# Reshaping a minibinder against a bacterial DUF4440 protein

The surface our binder covers is built from a few strands, a short helix and the loops around them, with aromatic and methionine side chains set among lysines and threonines. It belongs to a bacterial DUF4440 domain-containing protein.

Here is the target: MFFTKNKKNVRTFFLITLFATGMLINATAQNHNSEMEAQIKKVILDAEKAAAERNTEALEQLLHQDYRVIANRFKGSTGTTIMSREMYLDLMEAGKIGGTPYATDFKNILVHDHTATVELLWKANGKAAMHKFLALVQDENNQWKIISDVPVVL

And here is the starting binder, 89 residues long: SDDDDDDDDDDASDDFIIFIILAYFRQQYPDAPEEVEELEDLLIDFYDANRDNISDEDLAEIFRELQKKKTPEEAMEFLERYKERFEEQ

The two are predicted to dock like this:
């Protein structure tokens, strides 16, 4: 009786340990994916906060060296207007852009290898303000940087 | 919450349109930095003075008309004349 009880408990404990280990491995993989998306969201939100504060030093850490805003035929205009990283930072430093906090609604985050695309919506109260497509890249230090910002009007 | 801040956020897309027009001036007039700075200030002053009365459609019209101007002086003249529409009292 006593040995049989101990044998069943050892088998049950071993099976529970194997199942829990398998669940831990899956949970660790899901946490890794969630951490990548959380890192990407943090970079975007930190960049928006830095722009609201006109903190160009913080922006320099978050924007890829080849960062571009690309407005193509924006609001019925013709052609393509491109704001380079240098132009964006110069206008921000001069106080001519930035200084406004925005509400961000993330619609989709697609991560593949060292590249991500993000679809998001800026909200103004009672109105959809701006739809944006961002691209991010992971640098050689595994830090995510924003490399493009493509605004679309809804 | 976000609802309490909504009155100030009516111009969120308008801020972005202004941002694009500023970039356009620098792209269009790369050899005229002093004139571009004057254009930037004129646009910002106009927008700040008229935030409550200027529409997305007004800003889109402004941008389309600015794209037809060939010199910064023509662009400044246009913005001054457009500003007069909002100074009627």
């Amino acid at each position: 009786m006593f040995f049989t009880k101990n044998k069943k408990n050892v088998r049950t404990f071993f099976l529970i340990t194997l199942f829990a280990t398998g669940m831990l491995i899956n949970a660790t993989a899901q946490n890794h994916n969630s951490e990548m998306e959380a890192q990407i969201k943090k970079v975007i939100l930190d960049a928006e906060k830095a722009a609201a504060e006109r903190n160009t030093e913080a922006l320099e850490q978050l924007l890829h060296q080849d960062y571009r805003v690309i407005a193509n035929r924006f609001k019925g205009s013709t052609g393509t207007t491109i704001m380079s990283r240098e132009m964006y930072l110069d206008l921000m430093e001069a106080g001519k852009i930035g200084g406004t906090p925005y509400a961000t609604d993330f619609k989709n985050i697609l991560v593949h290898d060292h590249t991500a695309t993000v679809e998001l919506l800026w909200k103004a109260n009672g109105k959809a303000a701006m739809h944006k497509f961002l691209a991010l890249v992971q640098d050689e230090n595994n830090q995510w940087k924003i490399i493009s910002d493509v605004p679309v009007v809804l | 919450s976000d609802d309490d801040d909504d009155d100030d956020d009516d111009d969120a897309s308008d801020d972005f349109i202004i941002f694009i027009i500023l970039a356009y001036f620098r792209q269009q007039y790369p050899d005229a930095p002093e004139e571009v700075e004057e254009l930037e200030d004129l646009l910002i002053d106009f927008y700040d003075a008229n935030r409550d009365n200027i529409s997305d459609e007004d800003l889109a019209e402004i941008f389309r008309e600015l794209q037809k101007k060939k010199t910064p002086e023509e662009a400044m003249e246009f913005l001054e004349r457009y500003k007069e529409r909002f100074e009627e009292q």

The binder lays its first helix across this surface, while its second and third reach the flanking loops. Every structure and outcome here is computed, and nothing is measured in an assay.

Each round mutates the baseline, our best binder so far. Unless I say otherwise, residues numbered up to 67 are the binder's, and the higher-numbered ones they touch are the target's.

## Round 1: glutamate in place of Asp3 and Arg26, tyrosine in place of Phe63

Asp3 has no lasting contact, Arg26 rests on the target's Met87 and Leu91, and Phe63 meets Ser77. These mutations are expected to weaken binding. Tyr63 adds Phe74 and a hydrogen bond to Thr81, but Glu26 loses Leu91, and Glu3 stays free. Arginine's longer reach may matter, though the effects cannot be separated.

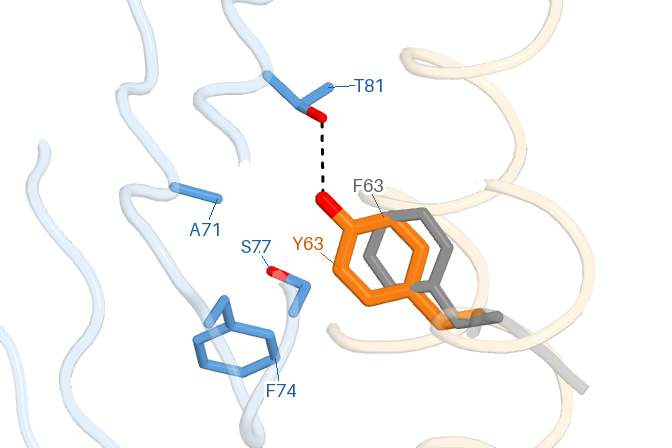
Tyrosine (orange) in place of Phe63 (gray), with target residues Ala71, Phe74, Ser77 and Thr81 in blue. Throughout, dashed lines are the polar contacts of just the one model drawn; the text counts only contacts that most of the models share.

## Round 2: glutamate in place of Asp3, arginine in place of Glu37, lysine in place of Glu40

Asp3 is free, Glu37 grazes the target's Lys96, and Glu40 forms a salt bridge with that lysine. Per the model, the trio probably impairs recognition severely. No reliable complex emerges. Two new positive charges beside Lys96 plausibly turn attraction into repulsion.

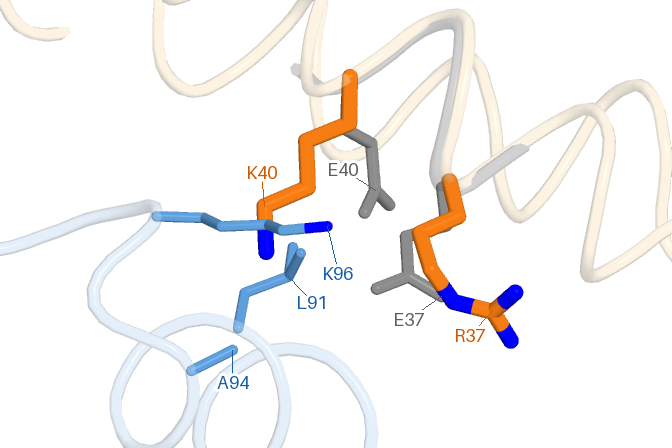
Arginine in place of Glu37 and lysine in place of Glu40, overlaid on the baseline's pose near target Leu91 and Lys96.

## Round 3: glutamate in place of Asp9, histidine in place of Phe16, serine in place of Asp56

Asp9 touches Ala124, and Asp56 pairs with Lys75. Phe16 sits among Phe74, Trp122, Met130, Lys132 and Pro151. The predicted outcome is a more stable complex, and this becomes the baseline.

Glu9 now reaches Lys127, Ser56 hydrogen-bonds to Lys75, and His16 keeps the old neighbors except Lys132. A polar ring may suit a mostly hydrophobic pocket with a lysine nearby, but any of the three could be responsible.

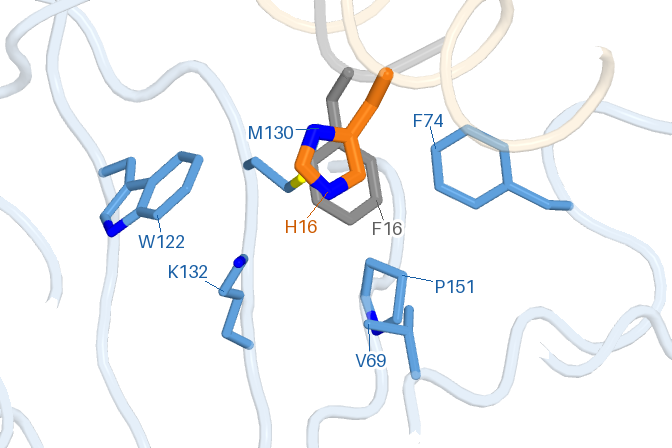
Histidine in place of Phe16, among target Phe74, Trp122, Met130, Lys132 and Pro151.

## Round 4: leucine in place of Gln67

Gln67, on the third helix, hydrogen-bonds to the target's Thr78, including its backbone. The leucine variant is predicted to bind far worse. Leu67 merely leans on Ser77, and elsewhere Glu9 leaves Lys127. Leucine's side chain cannot hydrogen-bond, so it likely leaves this loop's polar groups without a partner.

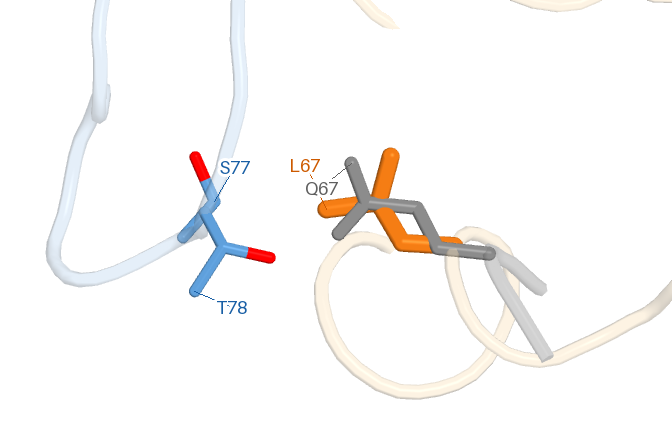
Leucine in place of Gln67, beside target Ser77 and Thr78.

## Round 5: alanine in place of Ile20, lysine in place of Ile44, tyrosine in place of Phe63

Ile20 covers Ala71 and Thr81, Ile44 lies against Lys96, and Phe63 touches Ser77. In the model, these mutations greatly weaken binding. Ala20 reaches only Phe74, and Lys44 lands near the target's own Arg54. Lost packing and like charges may outweigh Tyr63's hydrogen bond to Thr81.

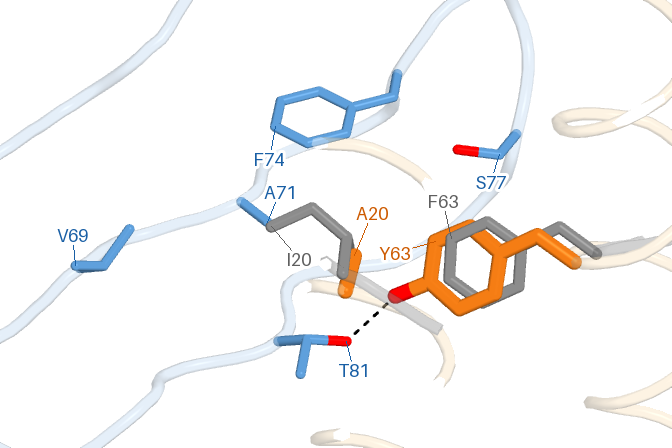
Alanine in place of Ile20 and tyrosine in place of Phe63, near target Ala71, Phe74, Ser77 and Thr81.

## Round 6: glutamine in place of Leu22, phenylalanine in place of Gln27, asparagine in place of Gln67

Leu22 rests on Lys96, Gln27 hydrogen-bonds to the backbone of Thr80 and Ile82, and Gln67 holds Thr78. This variant is predicted to associate far less readily, with no trustworthy pose. Phenylalanine cannot replace those backbone bonds, and asparagine may fall short of Thr78, but both explanations are guesses.

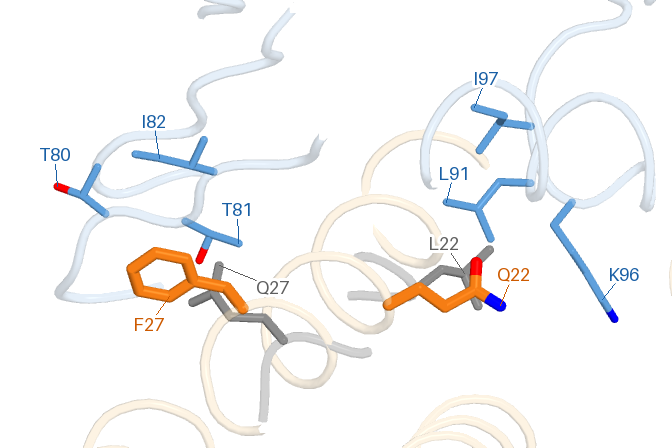
Glutamine in place of Leu22 and phenylalanine in place of Gln27, near target Thr80, Ile82 and Lys96.

## Round 7: isoleucine in place of Ala12

Ala12, early in the first helix, touches Tyr102 and Ala129. Isoleucine is expected to improve binding, and we carry it forward. It keeps both neighbors and adds Ala124, probably filling hydrophobic space that a methyl group leaves empty.

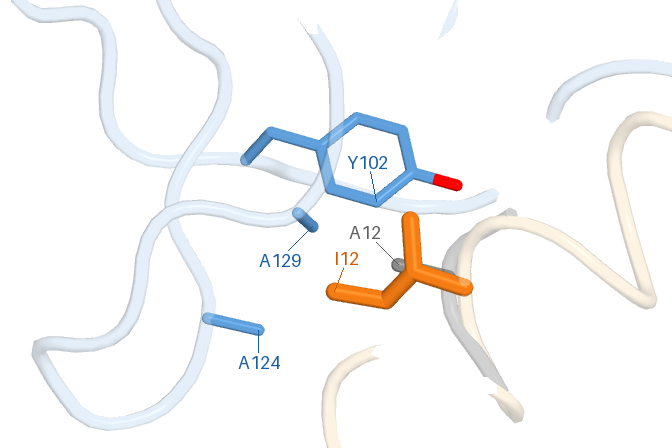
Isoleucine in place of Ala12, among target Tyr102, Ala124 and Ala129.

## Round 8: asparagine in place of His16

His16 now contacts Phe74, Met130 and Pro151. Per the model, asparagine probably impairs recognition. It gains a hydrogen bond to Ala129's backbone but keeps only Met130, while Ile12 slips off Tyr102. The pocket seems to favor a ring, which both histidine and phenylalanine supply.

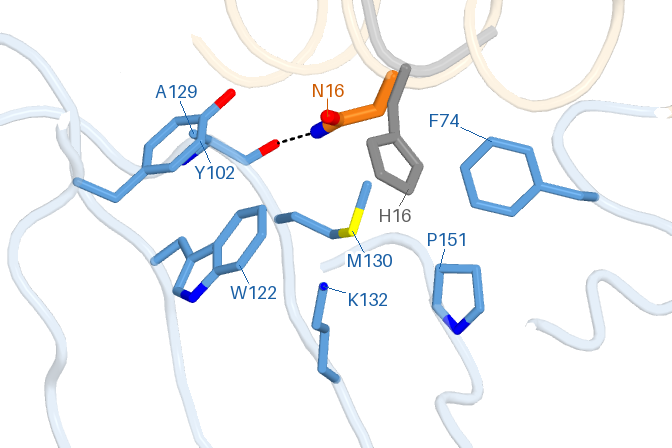
Asparagine in place of His16, near target Phe74, Ala129, Met130 and Pro151.

## Round 9: valine in place of Ile12, glutamate in place of Ser13, glutamine in place of Ala23

Ile12 fills its hydrophobic patch, Ser13 hydrogen-bonds to Lys75 and touches Val153, and Ala23 faces Met83. The computed outcome is a greatly destabilized complex, with no dependable placement. Valine may underfill its site, or glutamine may crowd Met83.

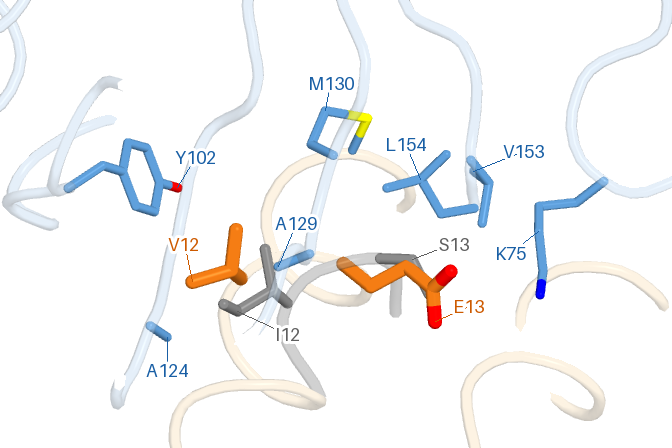
Valine in place of Ile12 and glutamate in place of Ser13, near target Lys75, Tyr102, Ala129 and Val153.

## Round 10: phenylalanine in place of Tyr24

Tyr24 only brushes the target's Thr81. The phenylalanine variant is predicted to bind about as well, so the baseline stays. The contact remains marginal, suggesting that the hydroxyl contributes little.

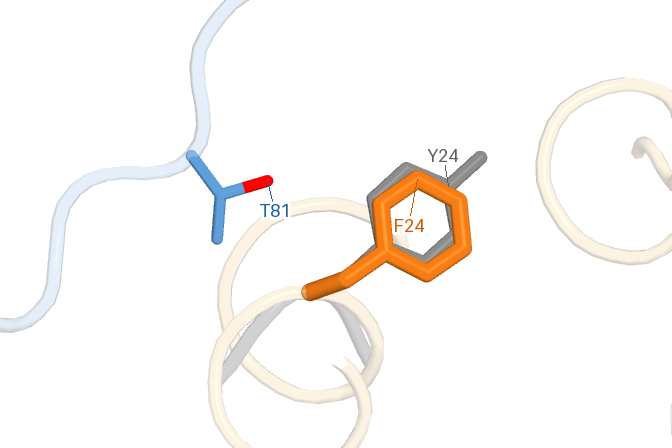
Phenylalanine in place of Tyr24, beside target Thr81.

## Round 11: glutamate in place of Asp8, valine in place of Ile20, methionine in place of Leu22

Asp8 grazes Lys127, Ile20 meets Ala71, Phe74 and Thr81, and Leu22 rests on Lys96. Together these mutations weaken modelled binding. Glu8 finds no stable partner, Val20 keeps its neighbors, Met22 adds Leu91, and Gln67 loses its packing against Thr78. These small shifts offer no clear explanation.

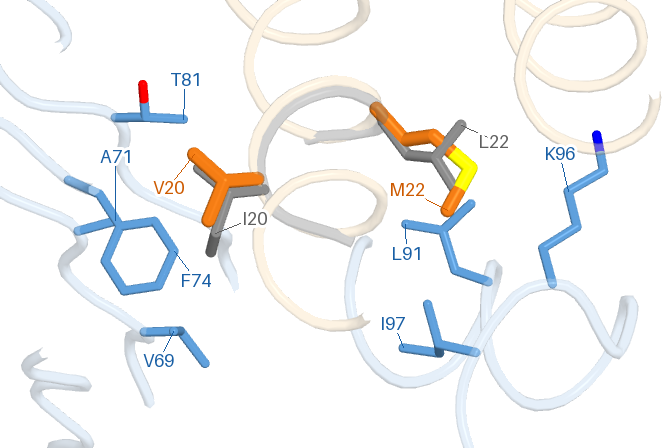
Valine in place of Ile20 and methionine in place of Leu22, near target Ala71, Thr81, Leu91 and Lys96.

## Round 12: phenylalanine in place of Asp8, leucine in place of Glu40, threonine in place of Ala60

Asp8 and Ala60 skim Lys127 and Lys75 respectively, while Glu40 pairs with Lys96. This variant is expected to associate much less readily, and the model cannot place it with confidence. Losing the salt bridge is a plausible cause, as in round 2, though again it is not isolated.

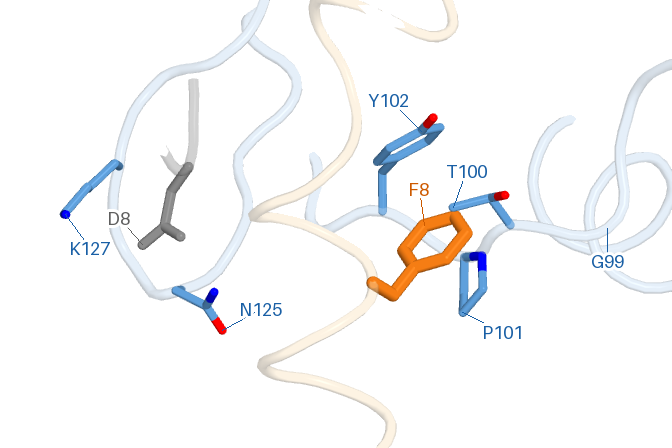
Phenylalanine in place of Asp8, overlaid on the baseline's pose near target Tyr102, Asn125 and Lys127.

## Round 13: proline in place of Ala60

Ala60 sits in the third helix, just within reach of Lys75. Proline is expected to weaken binding. It does contact Lys75, but that lysine loses its bonds to Asp14 and Ser56, and His16 leaves Phe74. Proline lacks the backbone hydrogen a helix needs, so distortion may outweigh the hydrogen bonds gained elsewhere.

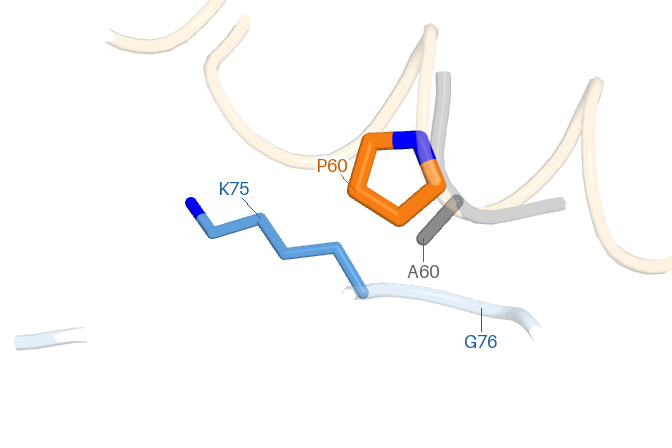
Proline in place of Ala60, beside target Lys75 and Gly76.

## Round 14: aspartate in place of Ala23, lysine in place of Arg64, methionine in place of Gln67

Ala23 faces Met83, Arg64 skirts the loop from Lys75 to Ser77, and Gln67 bonds to Thr78. Per the model, this combination probably impairs recognition drastically, leaving no credible pose. A charge against Met83 and a nonpolar side chain beside Thr78 are both reasonable suspects.

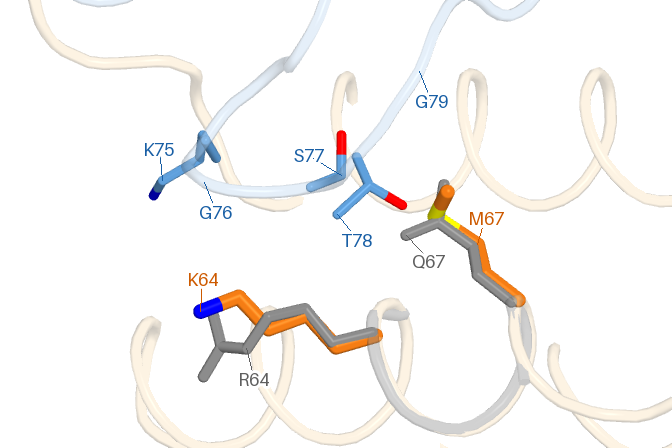
Lysine in place of Arg64 and methionine in place of Gln67, overlaid on the baseline's pose along target Lys75 through Gly79.

## Round 15: asparagine in place of Gln27

Gln27 hydrogen-bonds to the backbone of both Thr80 and Ile82. The predicted outcome is a more stable complex, giving us a new baseline. Yet Asn27 keeps only the Ile82 bond, while Ser13 leaves Val153 and Ile20 leaves Phe74. The contacts do not explain the gain, though a shorter amide may be easier to hold still.

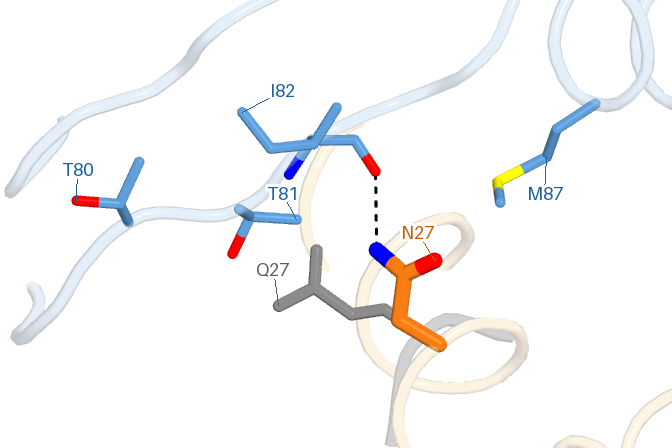
Asparagine in place of Gln27, beside target Thr80, Thr81 and Ile82.

## Round 16: glutamine in place of Ser13, methionine in place of Phe19, glutamate in place of Gln67

Ser13 bonds to Lys75, Phe19 currently touches just Ile97, and Gln67 holds Thr78. This variant is predicted to bind better, and we keep all three mutations.

Gln13 retains Lys75 while reaching Val153 and Ala129's backbone. Flexible Met19 settles among Met83, Tyr88 and Ile97. Glu67 keeps Thr78, touches Ser77 and bonds to Gly79's backbone, as suits a carboxylate facing backbone amides. Lys75 loses Asp14 and Ser56, but the broader contacts probably compensate, with no single mutation earning the credit.

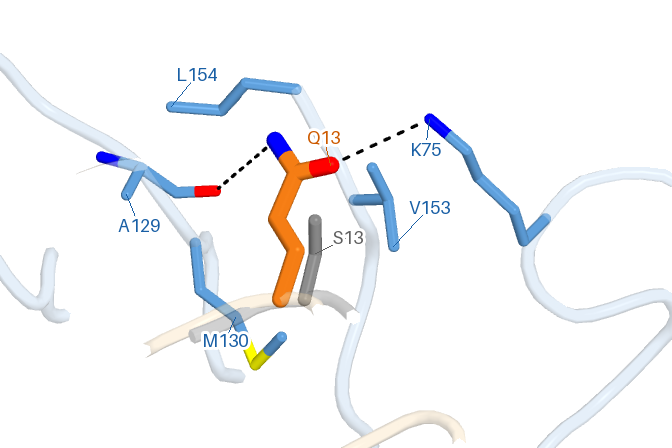
Glutamine in place of Ser13, near target Lys75, Ala129 and Val153.

## Round 17: phenylalanine in place of Ile17, serine in place of Ala23, lysine in place of Glu40

Ile17 lies against Phe74 and Lys75, Ala23 against Met83, and Glu40 pairs with Lys96. These mutations sharply weaken modelled binding, and no convincing complex forms. Repulsion from Lys96 is again plausible, although a bulkier residue at 17 or a polar one at 23 could contribute.

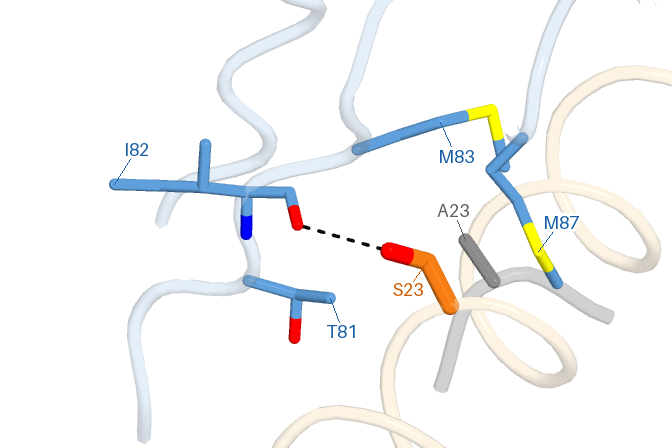
Serine in place of Ala23, near target Thr81, Ile82, Met83 and Met87.

## Round 18: leucine in place of Phe25

Phe25 has no persistent contact with the target. The leucine variant is predicted to associate about as readily, and we do not adopt it. Leu25 also stays clear of the target, which probably explains the tolerance, although Asp8, Glu9 and Gln13 each lose a contact.

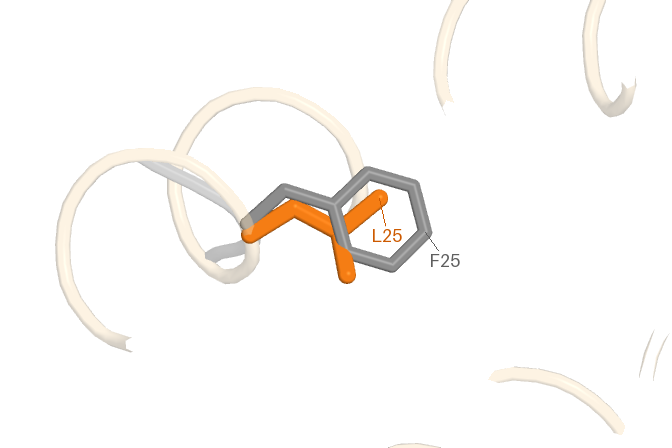
Leucine in place of Phe25, with no target residue close enough to draw.

## What this target wants from a binder

The best design comes from round 16 and includes the mutations of rounds 3, 7 and 15. It is predicted to bind far better than the start, with a confidently modelled interface.

Its sequence is: SDDDDDDDEDDIQDDHIIMIILAYFRNQYPDAPEEVEELEDLLIDFYDANRDNISSEDLAEIFRELEKKKTPEEAMEFLERYKERFEEQ

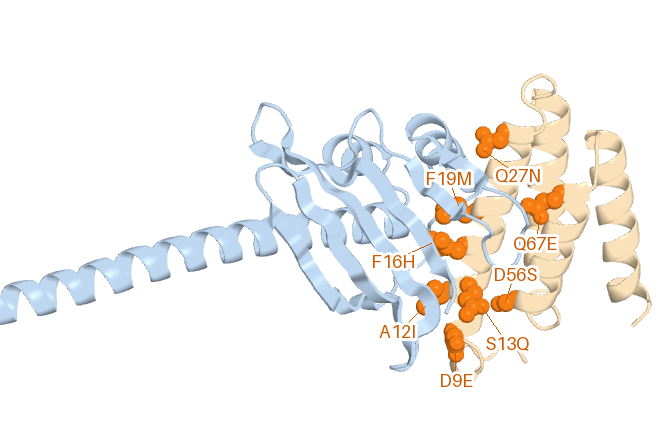
The final complex, with the target pale blue, the binder pale orange and the side chains changed from the start as orange spheres.

The predictions favor a closely fitted first helix. That means isoleucine at 12 against the target's Tyr102 and Ala124, a ring at 16 between Phe74 and Met130, and hydrophobic side chains at 17, 19 and 20. Alanine at 23 looks safest against Met83, although its replacements never come alone.

Around that core, they favor polar partners: Glu9 for Lys127, Gln13 for Lys75 and Ala129, Asn27 for Ile82's backbone, and glutamate or glutamine at 67 for the Thr78 loop. Glu40 and Asp41 answer the charge of Lys96, and every variant lacking Glu40 fares far worse, always alongside other mutations.

The predictions argue against positive charge near Lys96, smaller side chains at 20, asparagine at 16, a nonpolar residue at 67 and proline at 60. Positions 24 and 25 appear to tolerate conservative changes.